Engineer: The target is N-acetylmuramic acid 6-phosphate etherase from Mycoplasmopsis felis, possibly just one domain of it.

Target sequence: MQNKKLDTLSDSELINIFDHSLIDVDIAYKNMSNEIINVVNKCVDLIKKGGRIFYVGAGSSGRIGMVDALDILPTFGEDNWFKYSMAGGDQAILKSLEGYEDNFDLGIFDAQNNNINENDLIIGLSASGNTKYVNGFFVYAKQKNAKTALLTNQTDGICFENTDIILYGNTGSEIIDGSTRLKAGTLQKIVLNTISSMTAIKI

Starting antibody Fv, numbered sequentially along each chain: VH: QVQLVQSGAEVKKPGSSVKVSCKASGGTFDDYAYIWVRQAPGQGLEWMGRINPDFDDTNYAQKFQGRVTITADKSTTTAYMELSSLRSEDTAVYYCARPLSWSPPGYLQDWGQGTLVTVSS VL: DIQMTQSPSTLSASVGDRVTITCRASQSTSDRLAWYQQKPGKAPKLLIYKISTLQSGVPSRFSGSGSGTEFTLTISSLQPDDFATYYCQQDILNLYTFGQGTKLEIK

Modelled complex:
Amino acid sequence: MQNKKLDTLSDSELINIFDHSLIDVDIAYKNMSNEIINVVNKCVDLIKKGGRIFYVGAGSSGRIGMVDALDILPTFGEDNWFKYSMAGGDQAILKSLEGYEDNFDLGIFDAQNNNINENDLIIGLSASGNTKYVNGFFVYAKQKNAKTALLTNQTDGICFENTDIILYGNTGSEIIDGSTRLKAGTLQKIVLNTISSMTAIKI
Amino acid sequence: QVQLVQSGAEVKKPGSSVKVSCKASGGTFDDYAYIWVRQAPGQGLEWMGRINPDFDDTNYAQKFQGRVTITADKSTTTAYMELSSLRSEDTAVYYCARPLSWSPPGYLQDWGQGTLVTVSS
Amino acid sequence: DIQMTQSPSTLSASVGDRVTITCRASQSTSDRLAWYQQKPGKAPKLLIYKISTLQSGVPSRFSGSGSGTEFTLTISSLQPDDFATYYCQQDILNLYTFGQGTKLEIK
Repeated sequence: MQNKKLDTLSDSELINIFDHSLIDVDIAYKNMSNEIINVVNKCVDLIKKGGRIFYVGAGSSGRIGMVDALDILPTFGEDNWFKYSMAGGDQAILKSLEGYEDNFDLGIFDAQNNNINENDLIIGLSASGNTKYVNGFFVYAKQKNAKTALLTNQTDGICFENTDIILYGNTGSEIIDGSTRLKAGTLQKIVLNTISSMTAIKI
Repeated sequence: QVQLVQSGAEVKKPGSSVKVSCKASGGTFDDYAYIWVRQAPGQGLEWMGRINPDFDDTNYAQKFQGRVTITADKSTTTAYMELSSLRSEDTAVYYCARPLSWSPPGYLQDWGQGTLVTVSS
Repeated sequence: DIQMTQSPSTLSASVGDRVTITCRASQSTSDRLAWYQQKPGKAPKLLIYKISTLQSGVPSRFSGSGSGTEFTLTISSLQPDDFATYYCQQDILNLYTFGQGTKLEIK
């Protein structure tokens, strides 16, 4: 329904719609403050014990996780604290590869190949809460007694079954229906930046 | 076996606070959330709040927000519920219970024996 | 935020009867619905979780069903030990809600 009406708007009206969407992101972010702090404290504890933090996602979420994990070295001089795992690997970073987000077994396989263990925290990125790749990674992680956090815009989904702590952000409907790279992706970026930056500051 | 053992009954005056303890044994303390539920005489079950000790992650029922504080001490494997500004309406049996800290959430397999808190002038 | 409403509030039945207790949620929930039995002076006991999965040690005469906003606990042949108060419970985002209870009394 939103998409059918957007093409009748002026350029100024469209800019105002995108501008006001930032308010939804800001509200969602502020409502997560306690959960973000709790995740940061866990990150600090695990890193001090020699553990690792993994961002796990597919598509845009996977790219957002990758960028944050890789930026820790140039910002804070450390390259072992934050890792990423993306459906379809490095090739999916450079190209939009379809079908990998629905591959549950690939999630298990990637978790196994990263030697996920009880000293790791997995931060899964799934706006829908239903990304099968993320859930596969979570299933293996829980079998290895790793901890799991889910960053999501929904109140339920298959990933919730294997989640220790929920980072829930209600950004409402996307400006373009189904385009989670907009508000949901913006929330993901600022939440991950906060987690990694606060973790580094507190170490 | 898993056991949740709560502190003994208490009699309190209006305006004071009460802190009920819940000592857990069996399983790993951090694998569970700790839920507080109360039951006034002749009334139903009323959820008060929850803590996941592993993340120090808390959630409170709206009715108790601002009056209840739930904490956990990993070194003693004990969860606590403190209720402040007590009123006669807070007279109830207070239970702790524990689900897994992760999914499937929401089912309460293990329950403490209950702690009667009486608020009277 | 979600409210759970049970019906009936009180139910009288005889040993051997089939009884049904209904729980209605104010909004649609997932499969995170549980049923508890409580006897006077005792802590509640988990009977059923995930709508229909029996907890270990619960007699097979207990069953659960439902979806969306309406859920049902059924006791197929009531036994003397089944006279108690029954509660439904659900959670969303770690926020828990109980129904007000159904007292099952001997007729």

Analyst: All structures and outcomes here are computed, and none has been checked by experiment.

Engineer: What does light Ser30Asn do, in CDR-L1?

Analyst: It is predicted to be harmful. Serine hydrogen-bonds to Asp156 in a target loop, whereas with asparagine the antibody has no reliable placement. The larger amide may fit poorly, but there are no new contacts to confirm that. The starting design remains the parent.

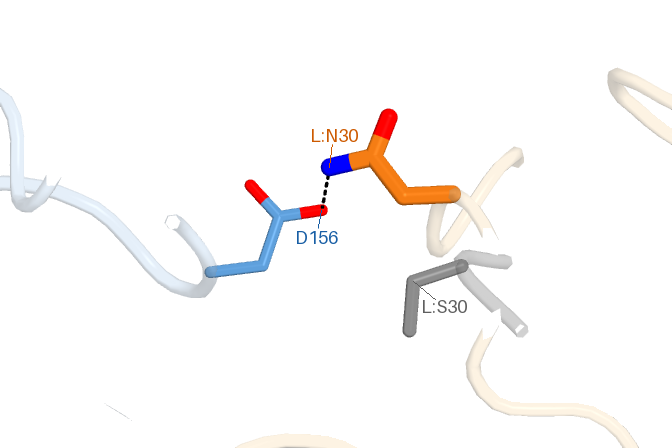
Light Ser30Asn near target Asp156, with the old side chain gray, the new one orange and target residues blue. The close-ups each come from a single predicted structure, whose polar contacts are dashed; the text follows the consensus of the predictions, so the two can differ.

Engineer: And light Ser30Asn together with heavy Thr28Asn and Pro104Ser?

Analyst: This variant is predicted to bind far worse. Heavy Thr28 has no stable contact in the parent, and heavy Pro104 only grazes target Glu161. The variant's placement is uncertain, so I cannot tell what either adds to the harm from light Ser30Asn.

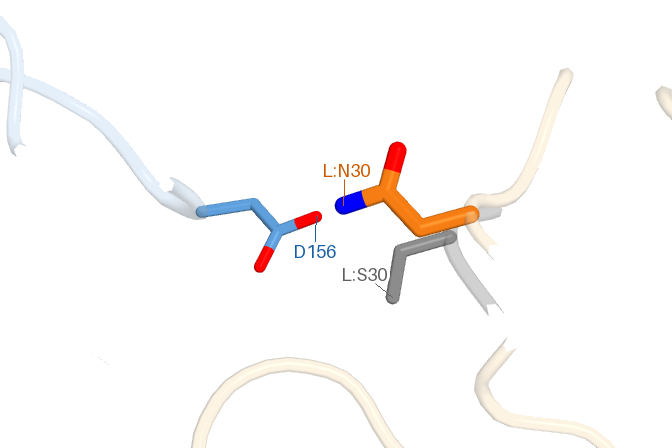
Light Ser30Asn near target Asp156, with the variant laid onto the parent's pose.

Engineer: What about heavy Ser101Arg and Ser103Asp, in CDR-H3, with light Leu93Phe?

Analyst: The modelled interface deteriorates sharply, and no dependable pose emerges. In the parent, heavy Ser101 has no lasting contact, heavy Ser103 hydrogen-bonds to the backbone of target Glu161, and light Leu93 nestles against target Thr155, Phe160, Ile166 and Tyr168. An acid near Glu161 or a ring in that patch could each be responsible.

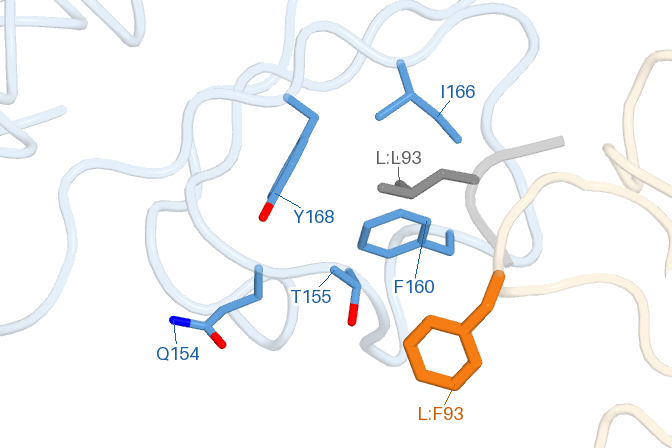
Light Leu93Phe laid onto the parent's pose, among target Thr155, Phe160, Ile166 and Tyr168.

Engineer: How does heavy Asp57Asn fare, in CDR-H2?

Analyst: It is predicted to be helpful and becomes the parent. Aspartate sits close to the like-charged target Glu35. Asparagine keeps the contact with target Ile165 and adds a hydrogen bond to target Asn38, so the gain probably comes from trading repulsion for a polar partner. Heavy Asp54 also gains a backbone hydrogen bond with target Lys42, though heavy Phe55 loses touch with target Val39.

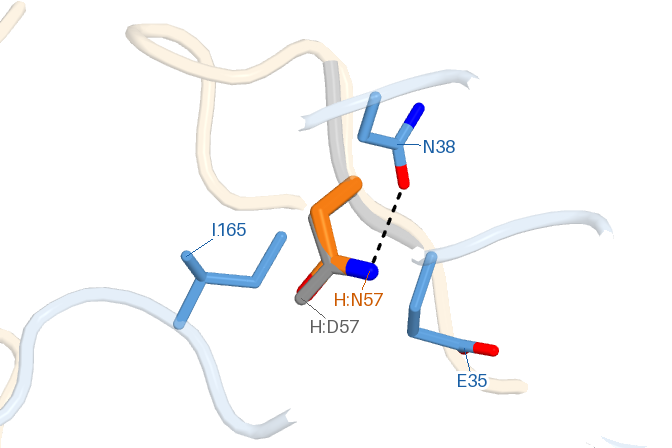
Heavy Asp57Asn with target Glu35, Asn38 and Ile165.

Engineer: What happens with light Asp31Arg?

Analyst: The modelled interface improves, and the change is kept. This CDR-L1 aspartate has no consistent contact in the parent, and in the starting design it lies near the acidic target Glu161. Arginine rests against Glu161, and heavy Pro104 now does too. A long, positive side chain plausibly suits this acidic surface.

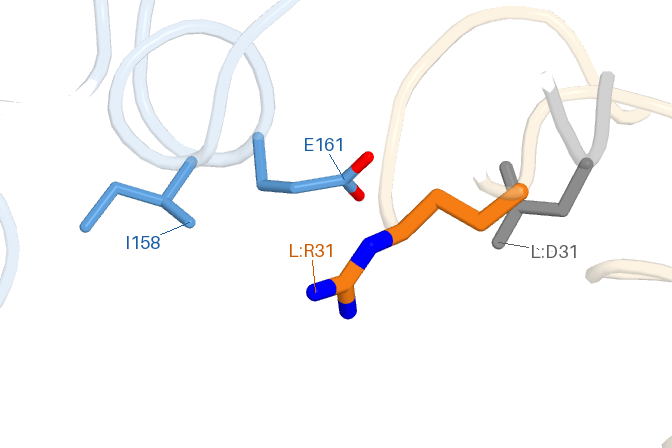
Light Asp31Arg with target Ile158 and Glu161.

Engineer: Suppose heavy Asp31Leu comes with light Ile92Asn and Leu93Phe?

Analyst: That is expected to be a much weaker binder, with no trustworthy pose. Heavy Asp31 forms a salt bridge with target Lys147 in the parent, which leucine cannot do. In CDR-L3, Ile92 leans on target Thr155, and Leu93 on target Thr155, Ile166 and Tyr168. Charge pairing and packing are altered together, so the blame cannot be divided.

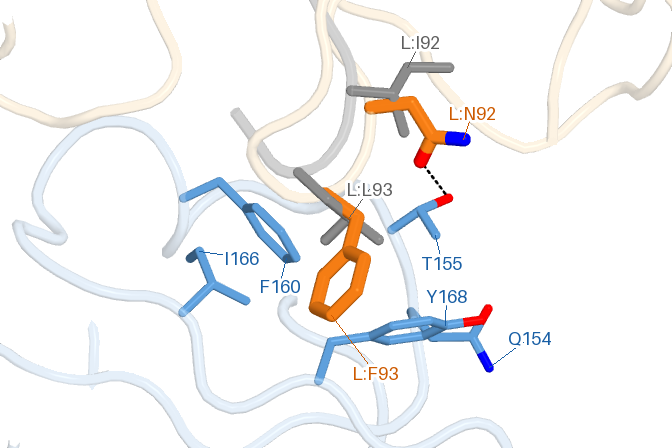
Light Leu93Phe and Ile92Asn near target Thr155, Phe160, Ile166 and Tyr168.

Engineer: And heavy Ser101Thr and Pro104Gly with light Ser30Glu?

Analyst: This variant is superior by the score, and all three changes carry forward. The contacts do not explain why. Heavy position 101 has no regular partner either way, heavy Gly104 only skims target Glu161 where proline lay against it, and light Glu30 gives up serine's hydrogen bond to target Asp156 for a faint contact. Glycine might let CDR-H3 settle differently, but no change can be credited alone. That serine's bond is evidently dispensable in this combination.

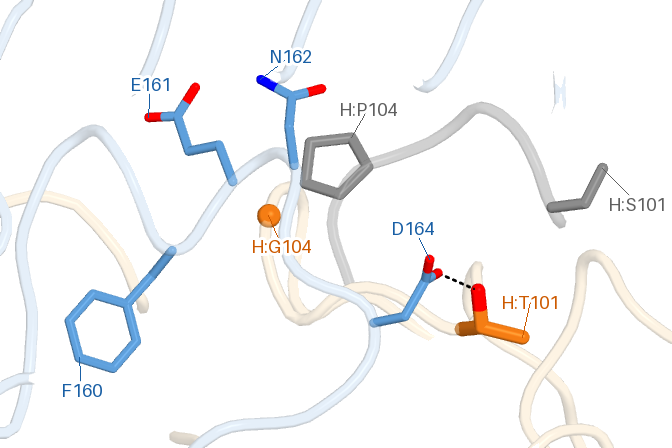
Heavy Pro104Gly and Ser101Thr near target Phe160, Glu161, Asn162 and Asp164.

Engineer: What does light Lys50Ile do, in CDR-L2?

Analyst: It is predicted to be very harmful. Lysine forms a salt bridge with Glu161, on a target helix. Isoleucine offers that carboxylate no partner, and the antibody can no longer be placed with confidence. Since this is the only change, I infer that the charge pair is an anchor.

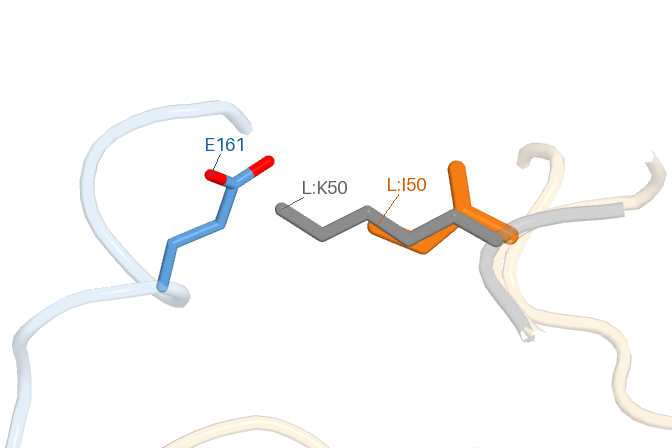
Light Lys50Ile near target Glu161, with the variant laid onto the parent's pose.

Engineer: How about heavy Tyr34Phe, Trp102Tyr and Pro105Arg?

Analyst: The variant is predicted to bind worse. Heavy position 34 makes no persistent contact with either ring. Heavy Trp102 lies against target Lys142, which the smaller tyrosine scarcely reaches. Heavy Arg105 hydrogen-bonds to the backbone of target Phe160, where proline only brushed Glu161, while light Arg31 loses its contact with target Gly157. The new bond apparently does not offset the lost packing.

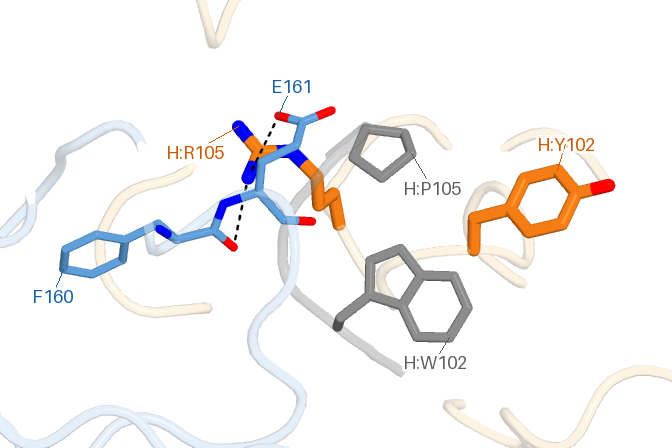
Heavy Trp102Tyr and Pro105Arg near target Phe160 and Glu161, with the parent laid onto the variant's pose.

Engineer: What comes of heavy Asp56Asn with light Ile92Leu and Leu93Asp?

Analyst: It is far inferior by the score, and its pose is unresolved. Heavy Asp56 only grazes target Asn38 in the parent, while light Ile92 and Leu93 both meet target Thr155. I suspect the aspartate most, since it puts a charge where leucine covers target Ile166 and Tyr168, but the other changes may contribute.

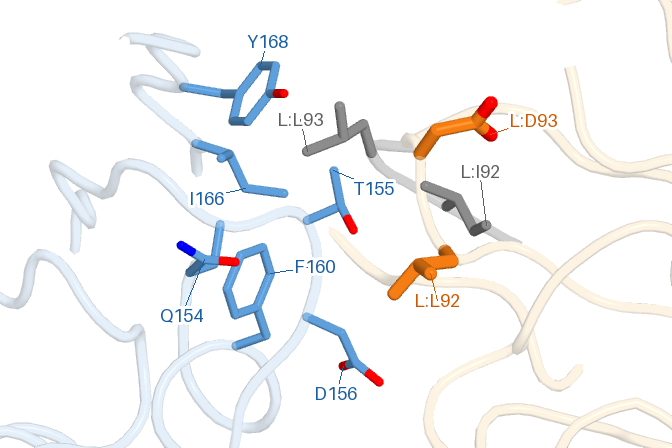
Light Leu93Asp and Ile92Leu laid onto the parent's pose, near target Thr155, Phe160, Ile166 and Tyr168.

Engineer: And light Leu93Tyr alone?

Analyst: The modelled interface deteriorates severely. Leucine fits against target Thr155 and the strand residues Ile166 and Tyr168, whereas tyrosine yields no convincing pose. Here the position is isolated, and the result agrees with the variants containing phenylalanine or aspartate. The patch seems to favor a moderately sized aliphatic side chain.

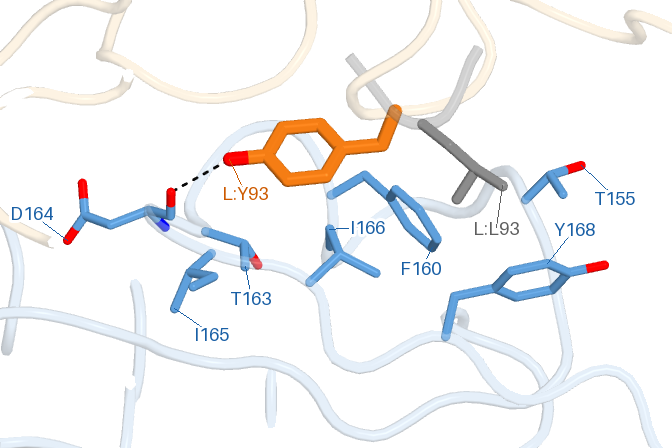
Light Leu93Tyr near target Thr155, Phe160, Ile166 and Tyr168.

Engineer: What about heavy Ser103Val with light Arg31Leu and Asn94Glu?

Analyst: That variant is predicted to bind much worse and has no settled placement. In the current parent, light Arg31 lies along target Asp156 and Gly157 and forms a salt bridge with Asp156. Heavy Ser103 and light Asn94 make only glancing contact with target Thr163 and Ile166, respectively. Losing arginine's charge is a likely cause, though not a separable one.

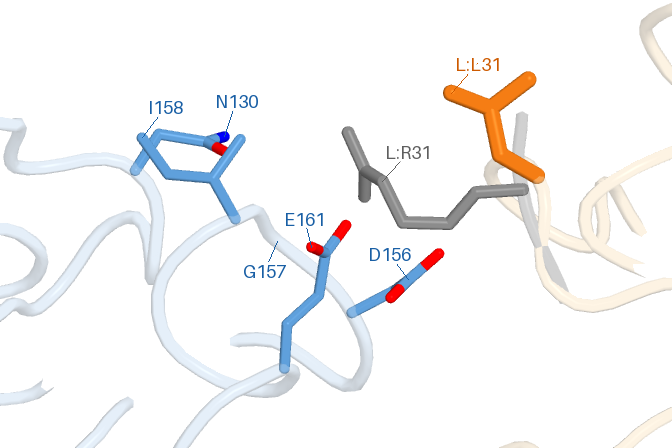
Light Arg31Leu laid onto the parent's pose, near target Asp156, Gly157 and Glu161.

Engineer: How do heavy Trp102Tyr and Gly104Ser fare with light Arg31Asn?

Analyst: Together they are predicted to be harmful. Heavy Tyr102 trades tryptophan's packing against target Lys142 for faint contacts with Lys142, Gln143 and Asp164. Light Asn31 hardly reaches target Asp156, so the salt bridge goes. Heavy Ser104 brushes more of the target than glycine does, and heavy Ser103 regains its hydrogen bond to the target Glu161 backbone, but these seem poor compensation.

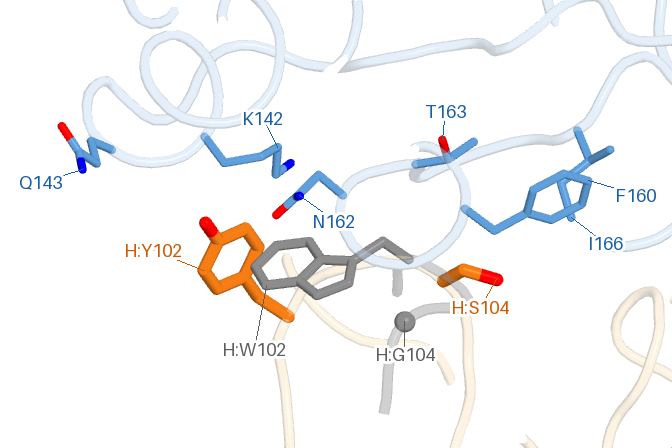
Heavy Trp102Tyr and Gly104Ser near target Lys142, Gln143, Phe160 and Thr163, with the parent laid onto the variant's pose.

Engineer: What does heavy Asp54Glu do, in CDR-H2?

Analyst: It is expected to give a weaker binder. Aspartate forms salt bridges with target Lys42 and Lys147. Glutamate touches both but pairs only with Lys42, and a new hydrogen bond from heavy Tyr107 to target Glu161 does not make up the difference. The extra methylene probably carries the carboxylate out of position for Lys147.

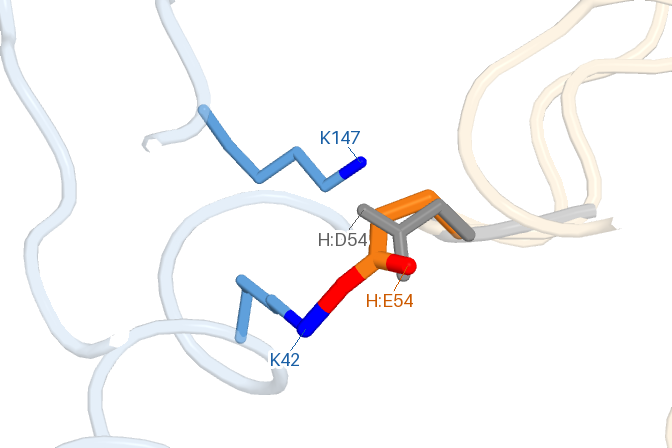
Heavy Asp54Glu with target Lys42 and Lys147.

Engineer: And light Arg32Tyr, in CDR-L1?

Analyst: It is predicted to bind far worse. Arginine rests against target Asp156, and with tyrosine the pose becomes unreliable. Although the parent shows no salt bridge here, a flexible, positive side chain presumably suits this acidic loop better than a rigid, neutral ring.

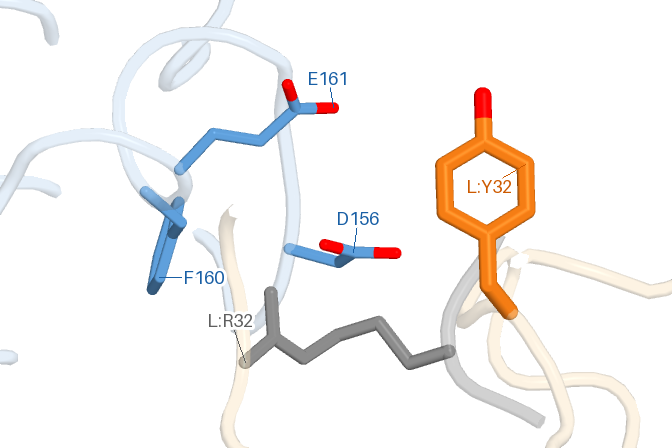
Light Arg32Tyr laid onto the parent's pose, near target Asp156, Phe160 and Glu161.

Engineer: What about heavy Thr28Asn and Ser103Ala with light Arg31Asn?

Analyst: The variant is inferior by the score. Heavy position 28 still has no stable partner, and heavy Ala103 skims target Thr163, as serine does, along with Asp164. Light Asn31 hydrogen-bonds to target Glu161 but gives up arginine's salt bridge to Asp156 and its packing along that loop. That is the clearest loss, although it is not isolated.

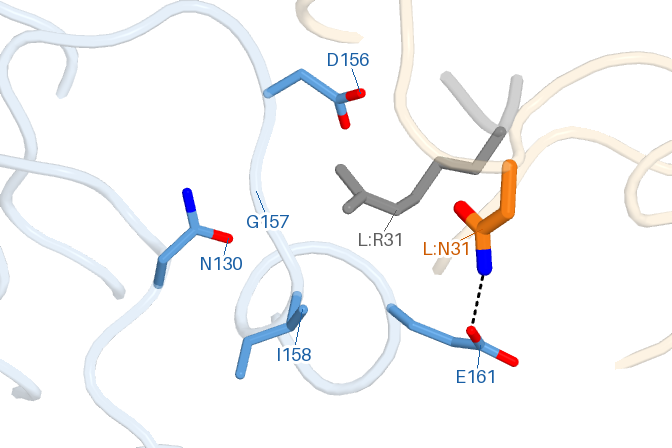
Light Arg31Asn with target Asp156, Gly157 and Glu161.

Engineer: Which design comes out best overall?

Analyst: The one carrying heavy Asp57Asn, Ser101Thr and Pro104Gly with light Ser30Glu and Asp31Arg. It is predicted to bind far better than the starting design, with moderate confidence in its interface.

Its sequence: VH: QVQLVQSGAEVKKPGSSVKVSCKASGGTFDDYAYIWVRQAPGQGLEWMGRINPDFDNTNYAQKFQGRVTITADKSTTTAYMELSSLRSEDTAVYYCARPLTWSGPGYLQDWGQGTLVTVSS VL: DIQMTQSPSTLSASVGDRVTITCRASQSTERRLAWYQQKPGKAPKLLIYKISTLQSGVPSRFSGSGSGTEFTLTISSLQPDDFATYYCQQDILNLYTFGQGTKLEIK

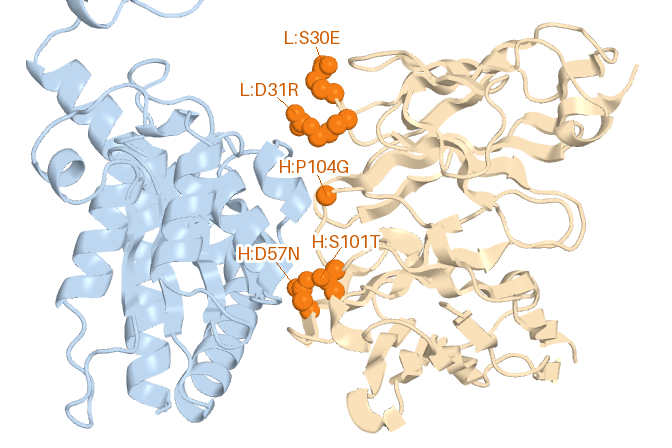
The whole final complex, with the target pale blue, the antibody pale orange and side chains that differ from the start as orange spheres.

Engineer: So what does this target want from a binder?

Analyst: The predictions favor matching charge to each region. The target's acidic Asp156 and Glu161 suit positive side chains at light Arg31, Arg32 and Lys50, with light Thr29 also hydrogen-bonding to Asp156. Target Lys42 and Lys147 suit the short acid heavy Asp54. Near target Glu35, neutral heavy Asn57 is preferred, bonding to target Asn38.

They also favor well-fitted nonpolar contacts: light Leu93 against target Thr155, Ile166 and Tyr168, with light Ile92 alongside, and heavy Trp102 against target Lys142, though Ile92 and Trp102 are only ever changed in combinations. Heavy Phe55 covers the surface around target Leu121 and Ile165, and heavy Asn52 hydrogen-bonds to the target Asp164 backbone, but neither is varied.

The predictions argue against removing those positive light-chain charges, lengthening heavy Asp54, keeping an acid at heavy 57 or light 31, or putting a ring or a charge at light 93.